# Shaping a minibinder against a RelE/ParE toxin

How does a small protein grip a surface that is both greasy and charged? The target, a type II toxin-antitoxin system RelE/ParE family toxin from Bacteroidia, offers helices and an adjoining strand where leucines, isoleucines and tryptophan lie among acids and lysines. A binder has to cover the nonpolar groups without stranding the charges.

The target sequence: MKNTCKVIWSFEAVDNLDAIINWLEKNWSEKEIKKFLLKLKNQIKIIQNQPLSFPKSQFIAARKSVLSKHLTIYYNYKEESIYILSIFDSRQALQKLIK

The starting binder, built from four helices: MSKKLKKFLKSLFRRLRRIAIAILIFYLNGGGEDKEDRKEAKKILKKLKKKEKKLAKKMKGKDAKSLAKFLNILREFFGSDDAEDIAEEWLKLI

Structure prediction before any mutation:
């Protein structure tokens, strides 16, 4: 019996992903991008299997799952569903502050 | 090329990219394990690639190159259809 949680992406999270992919397309090879996307898929699978195992954020009503040095997934778990709220990219946030 | 036509073509690239992002999210959520879903994703991606190629002939640049790269990656995630590959080889023999 398969008991994986449903995963729902907010509009903000979709926009975050789109921006990240757009940046990667300009700066990384296809091989490197594929590796990153597989890592992201695996992290979402871990969240699906253990949705309560990641710490709650001190600053917003969300749990956080660190994907890499620069990327953090913010999500909530409610009614057996995972809500991907945002994917925070510190590289792009720093870029905006410098500008 | 007119400013109106250029703006229209850019909007078509954005629409194709939005569909590609939706397919990626489907994959990230665990999609592609079901044969019928994988088959449908392959069909959609094949159609997107055809539309991207036609659009790229009219409007070259980083956006076209970027979308082509993204679509290539997505098609690899869902794999080639072995039956389709065999049919293509038969056509070469005829």
């Amino acid at each position: 019996m398969k008991n994986t949680c449903k995963v729902i992406w907010s509009f903000e999270a979709v926009d975050n992903l789109d921006a990240i992919i757009n940046w990667l397309e300009k700066n990384w090879s296809e091989k490197e991008i594929k590796k990153f996307l597989l890592k992201l898929k695996n992290q979402i699978k871990i969240i699906q299997n253990q949705p309560l195992s990641f710490p709650k954020s001190q600053f917003i009503a969300a749990r956080k799952s660190v994907l890499s040095k620069h990327l953090t997934i913010y999500y909530n778990y409610k009614e057996e569903s995972i809500y991907i709220l945002s994917i925070f990219d510190s590289r792009q946030a720093l870029q905006k502050l410098i500008k | 090329m007119s400013k109106k036509l250029k703006k229209f073509l850019k909007s078509l690239f954005r629409r194709l990219r939005r569909i590609a992002i939706a397919i990626l999210i489907f994959y990230l959520n665990g999609g592609g394990e079901d044969k019928e879903d994988r088959k449908e994703a392959k069909k959609i991606l094949k159609k997107l690639k055809k539309k991207e190629k036609k659009l790229a002939k009219k409007m070259k640049g980083k956006d076209a190159k970027s979308l082509a790269k993204f679509l290539n990656i997505l098609r690899e995630f869902f794999g080639s259809d072995d039956a389709e590959d065999i049919a293509e080889e038969w056509l070469k023999l005829i």

Every structure and outcome here is a computer prediction, and none has been confirmed by experiment. Each mutant is made from the running best and compared with it. Residues belong to the binder unless marked as the target's.

## The polar edge and the tryptophan patch

What happens with E to Q at position 33, S to R at position 66 and K to D at position 92? The mutant ranks better and becomes the running best. Loop residue 33 gives up its salt bridge to target K2. On helix 3, R66 trades serine's hydrogen bond to target E25 for packing against target E25 and K26, despite the latter's like charge. D92 newly grazes target K69 and H70. The pose also shifts, and no single mutation can take the credit.

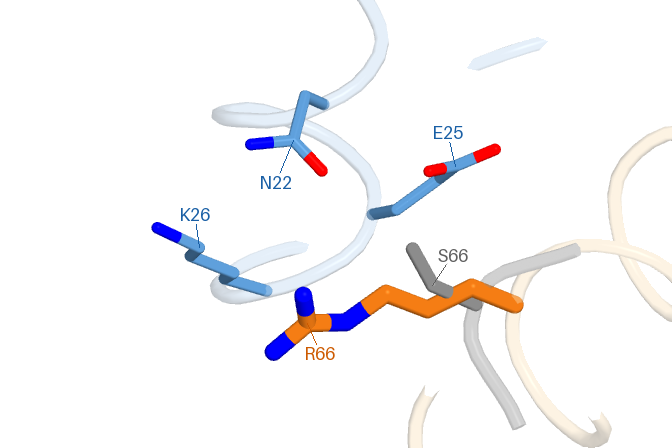
S to R at position 66 beside target N22, E25 and K26, with the old side chain gray, the new one orange and the target blue. In every panel, a dashed line is a polar contact in that particular model; the text counts only contacts that most of the models share.

How about L to W at position 28 with W to D at position 90? This is expected to reduce affinity sharply. On helix 1, W28 meets the same target W9, L40 and K41 as leucine, but neighboring N29 loses its hydrogen bond to target W9, perhaps through crowding. On helix 4, D90 forms a salt bridge with target K35 but gives up tryptophan's packing on target F36.

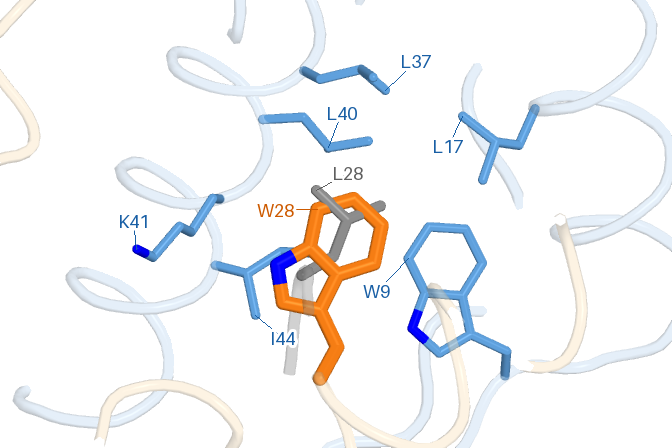
L to W at position 28, with target W9, L40 and K41.

## The acidic patch and helix 4

What follows from R to E at position 17, Y to P at position 27 and F to Y at position 77? The mutant ranks far worse, with no reliable pose. R17 normally forms salt bridges with target D18 and E25, which should repel glutamate. Proline may distort helix 1 where Y27 rests on target K41, and tyrosine adds a hydroxyl where F77 packs on target K34, L37 and L38.

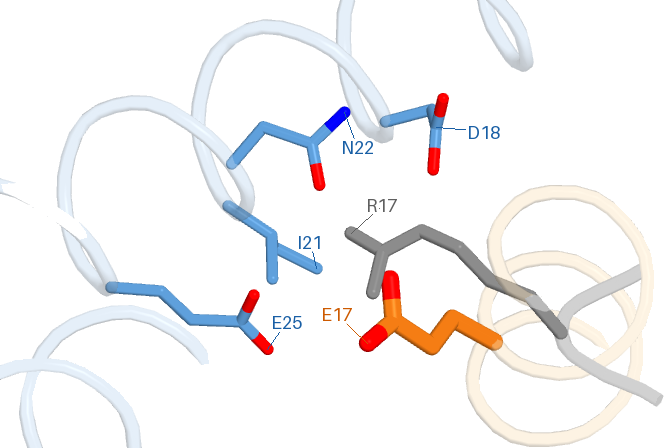
R to E at position 17, near target D18 and E25.

And R to T at position 17 with L to Y at position 91? A much weaker binder is expected, and the model cannot place it confidently. Short, neutral threonine cannot replace arginine's salt bridges, while L91 only brushes target F36 to begin with.

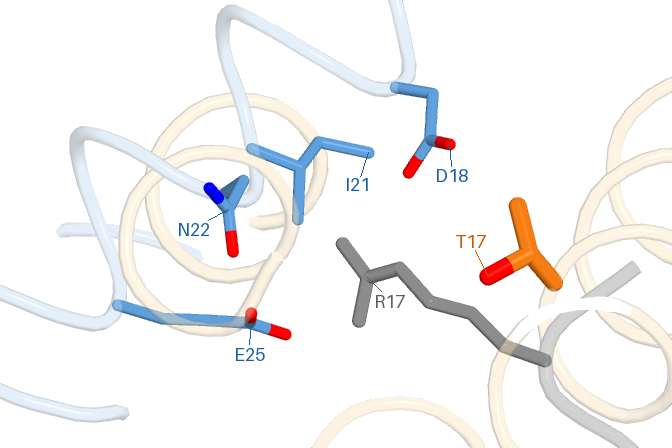
R to T at position 17 near target D18 and E25, overlaid on the earlier pose.

Where do R to L at position 17, L to V at position 91 and L to K at position 93 lead? They are predicted to be very damaging. L17 merely grazes target D18. V91 packs on target K39, and position 93 loses its slight touch on target W28. These acids probably want a positive partner at 17, although every replacement comes with other mutations.

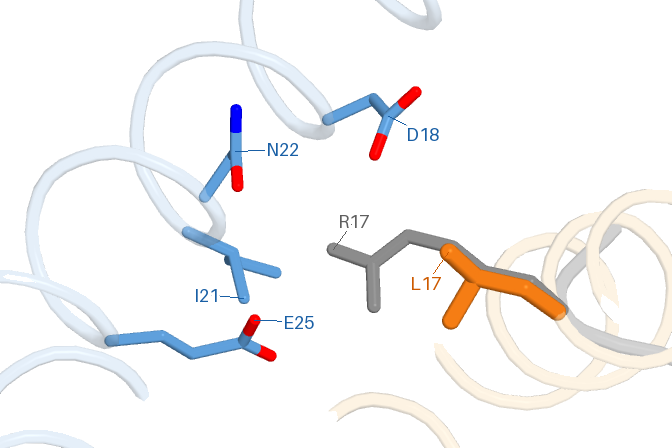
R to L at position 17, near target D18 and E25.

What of L to A at position 48 and I to A at position 86? The pair ranks worse. I86 packs on target L38, K39 and N42, which alanine no longer reaches. Position 48, on helix 2, has no steady target contact either way, though leucine might support the binder's fold.

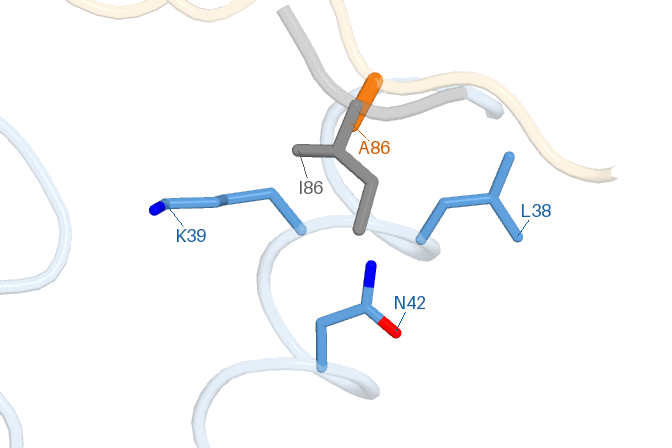
I to A at position 86, with target L38, K39 and N42.

## The nonpolar center and its rim

What comes of I to V at position 25 and F to I at position 70? Together they are expected to enhance affinity, and both are carried forward in the new running best. V25 keeps target W9 but releases target V14. Position 70 exchanges packing on target I21 for light contact with target E25 and L37. Smaller side chains may let the helices settle, but the contacts do not explain the gain.

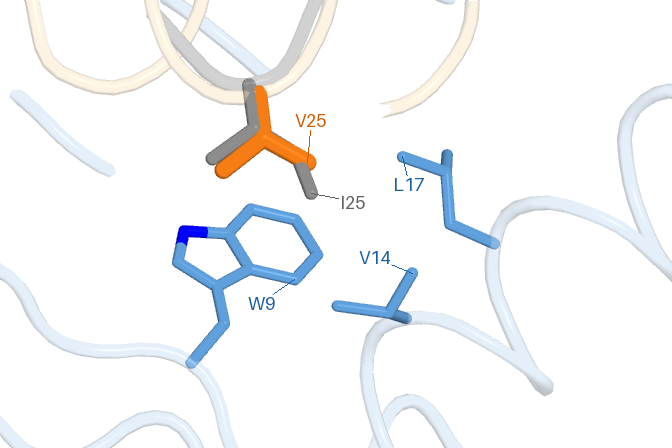
I to V at position 25, with target W9, V14 and L17.

How do I to V at position 21, L to F at position 24 and E to Q at position 76 fare? The mutant ranks far worse and has no trustworthy pose. Valine shortens a side chain resting on target D18, phenylalanine enlarges one packed against target L17 and L37, and glutamine removes the charge paired with target K34. Any could be responsible.

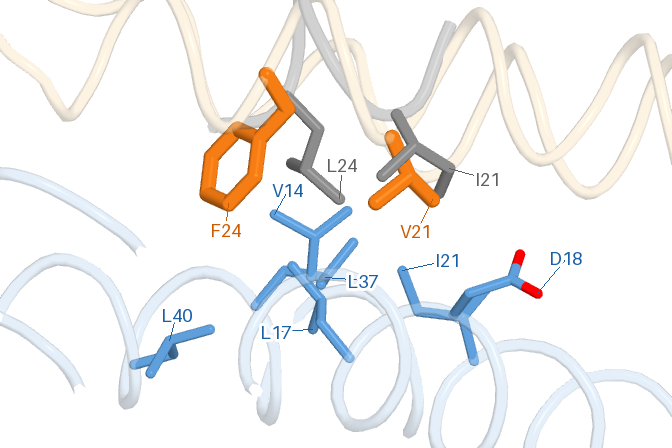
I to V at position 21 and L to F at position 24, with target L17, D18 and L37.

What about Y to W at position 27, R to H at position 66 and K to H at position 69? These are predicted to be tolerated, ranking about level, so the running best stands. In a shifted pose, W27 extends its packing from target K41 to target L37 and L38. H66 loses arginine's hydrogen bond to target N22, and H69 loses lysine's to the backbone of target E25. Gains and losses may cancel.

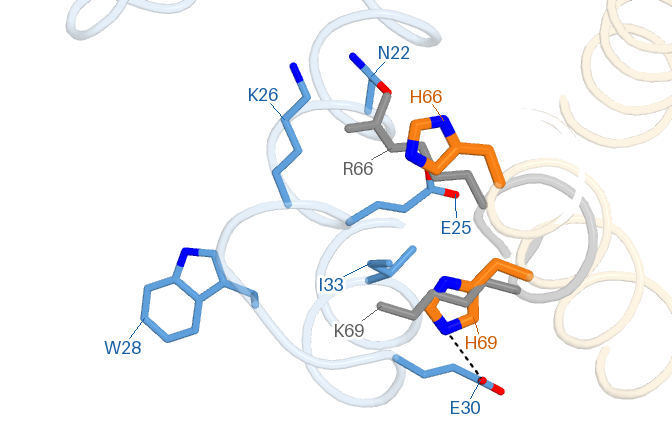
R to H at position 66 and K to H at position 69, near target N22, E25 and K26.

## The loop after helix 1 and the helix 3 face

What do G to D at position 30, E to R at position 40 and I to L at position 94 do? They are predicted to be very damaging, leaving the pose uncertain. In the running best, G30 just grazes target K41 and the others make no steady target contact, so the interface offers little explanation.

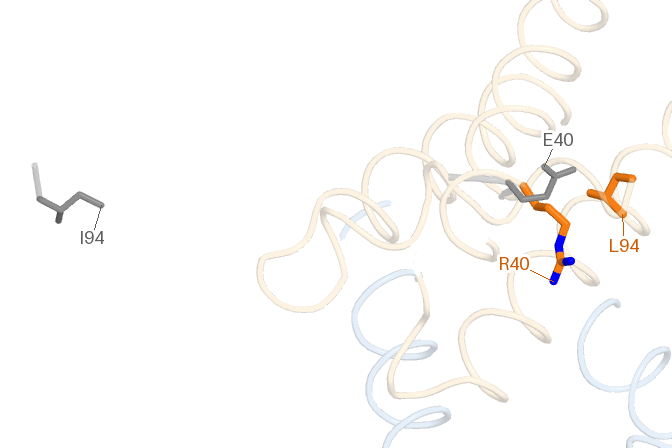
I to L at position 94 and E to R at position 40, overlaid on the earlier pose, with no target residue close enough to draw.

And R to K at position 18, E to R at position 40 and I to K at position 70? This mutant ranks far worse, without a dependable pose. Neither R18 nor E40 steadily touches the target. I70 lies lightly against target E25 and L37, where a lysine could be costly to bury.

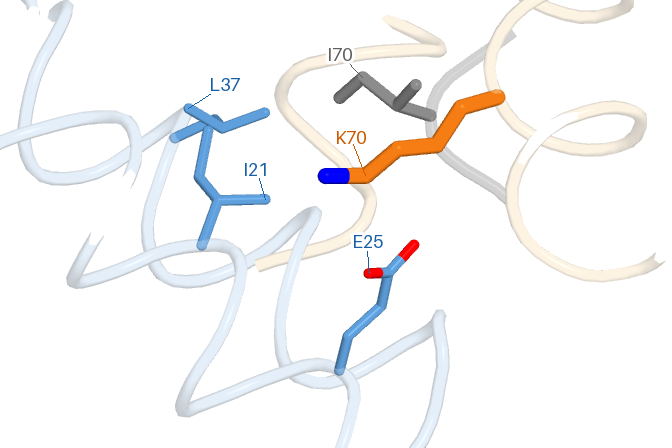
I to K at position 70, near target I21, E25 and L37.

Consider L to I at position 24, I to S at position 70 and I to Y at position 73: what results? Affinity is expected to fall steeply, and no convincing pose emerges. Isoleucine changes the branching against target L17 and L37, serine removes nonpolar bulk, and tyrosine may overfill the space where I73 meets target E30 and I33.

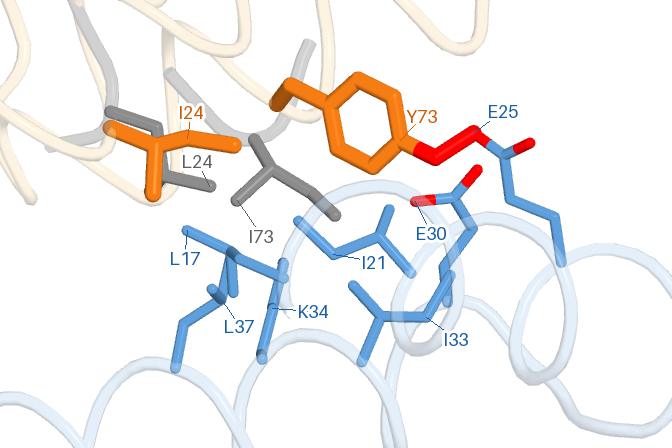
I to Y at position 73 and L to I at position 24, with target L17, E30, I33 and L37.

What if the only mutations are G to D at position 30 and E to R at position 40? The mutant ranks far worse, so the mutation at 94 is not needed for a large drop. Neither new residue steadily contacts the target, yet the pose shifts and F77 leaves target L38. The loop may need glycine's flexibility, or the charge reversal may disturb helix 2.

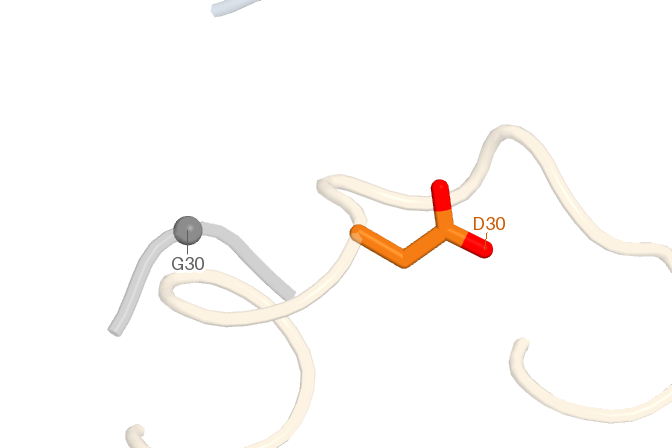
G to D at position 30, with the old binder overlaid on the new pose and no target residue close enough to draw.

## Side-chain shape along helices 1 and 3

How does the binder take I to V at position 21, Y to F at position 27 and N to F at position 72? It is expected to be much weaker, and its placement is unresolved. Valine may fall short of target D18, position 27 loses its hydroxyl near target K41, and a ring replaces an amide that skims target E30. Both mutants with V21 fare poorly, but neither isolates it.

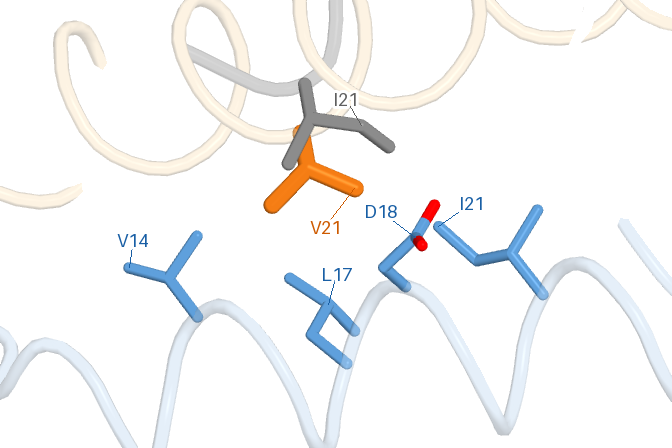
I to V at position 21, near target L17, D18 and I21.

What happens with L to V at position 24 and G to D at position 30? The pair ranks far worse, with no credible pose. Valine may not span target L17 and L37, but D30, replacing the glycine beside target K41, appears in other poor mutants and could be the cause.

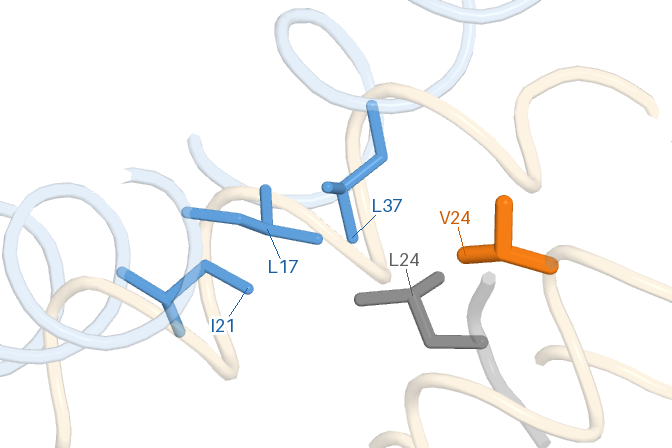
L to V at position 24 near target L17, I21 and L37, overlaid on the earlier pose.

How about I to V at position 73 with E to R at position 76? A large loss of affinity is predicted, and the pose is unsettled. Valine offers less surface to target E30 and I33, while arginine would turn the salt bridge with target K34 into a repulsion.

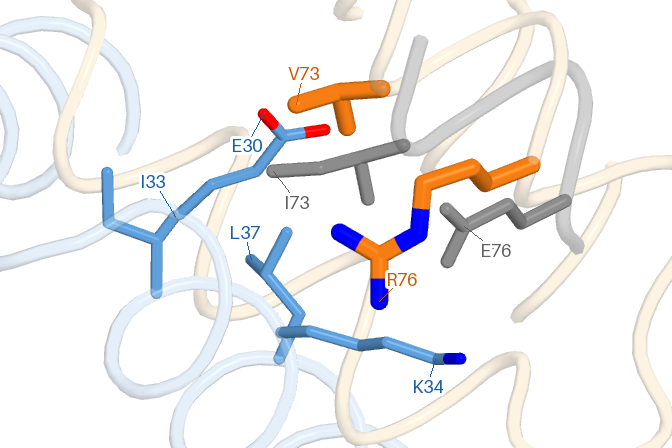
I to V at position 73 and E to R at position 76 near target E30, I33 and K34, overlaid on the earlier pose.

And L to F at position 24 with I to W at position 70? The mutant ranks far worse and cannot be placed with confidence. Both original side chains reach target L37, so a pair of rings may crowd that spot.

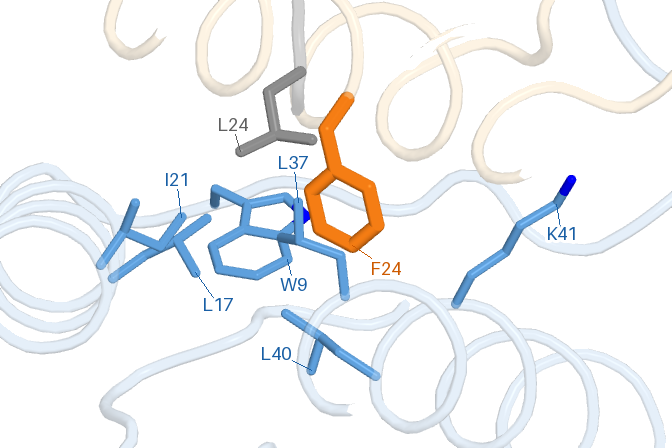
L to F at position 24, with target L17, I21 and L37.

## What the target wants

The best design carries Q33, R66, D92, V25 and I70. It ranks better than the start, with a confidently predicted interface.

Its sequence: MSKKLKKFLKSLFRRLRRIAIAILVFYLNGGGQDKEDRKEAKKILKKLKKKEKKLAKKMKGKDAKRLAKILNILREFFGSDDAEDIAEEWLDLI

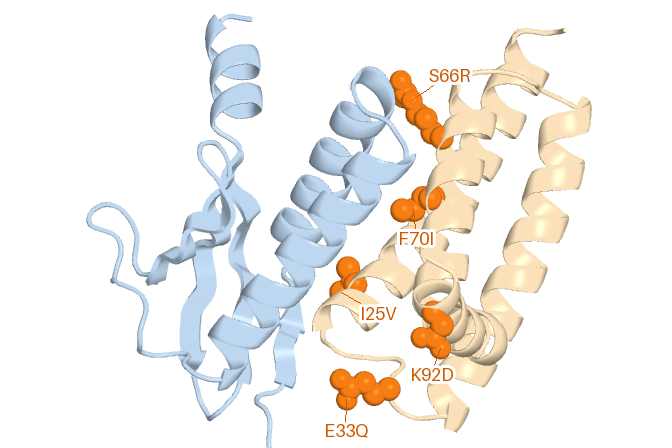
The final complex, with the target pale blue, the binder pale orange and the changed side chains as orange spheres.

The predictions favor a fitted nonpolar center: L24 against target L17 and L37, V25 and L28 against target W9, I73 against target I33, and F77 against target L37 and L38, with I21 alongside on target D18. Around it they favor matched polar groups: R17 for target D18 and E25, E76 for target K34, and N29 for hydrogen bonds to target W9 and the V7 backbone. An aromatic at 27 covers target K41, and positions 27, 66 and 69 accept some change together.

Since the mutations come in groups, the cautions are inferences. The predictions argue against removing the charge at 17 or 76, reshaping L24 or I73, enlarging L28, stripping nonpolar bulk from 86 or 90, and putting polar or very large residues at 70. They also favor keeping G30 and E40, although those residues hardly meet the target.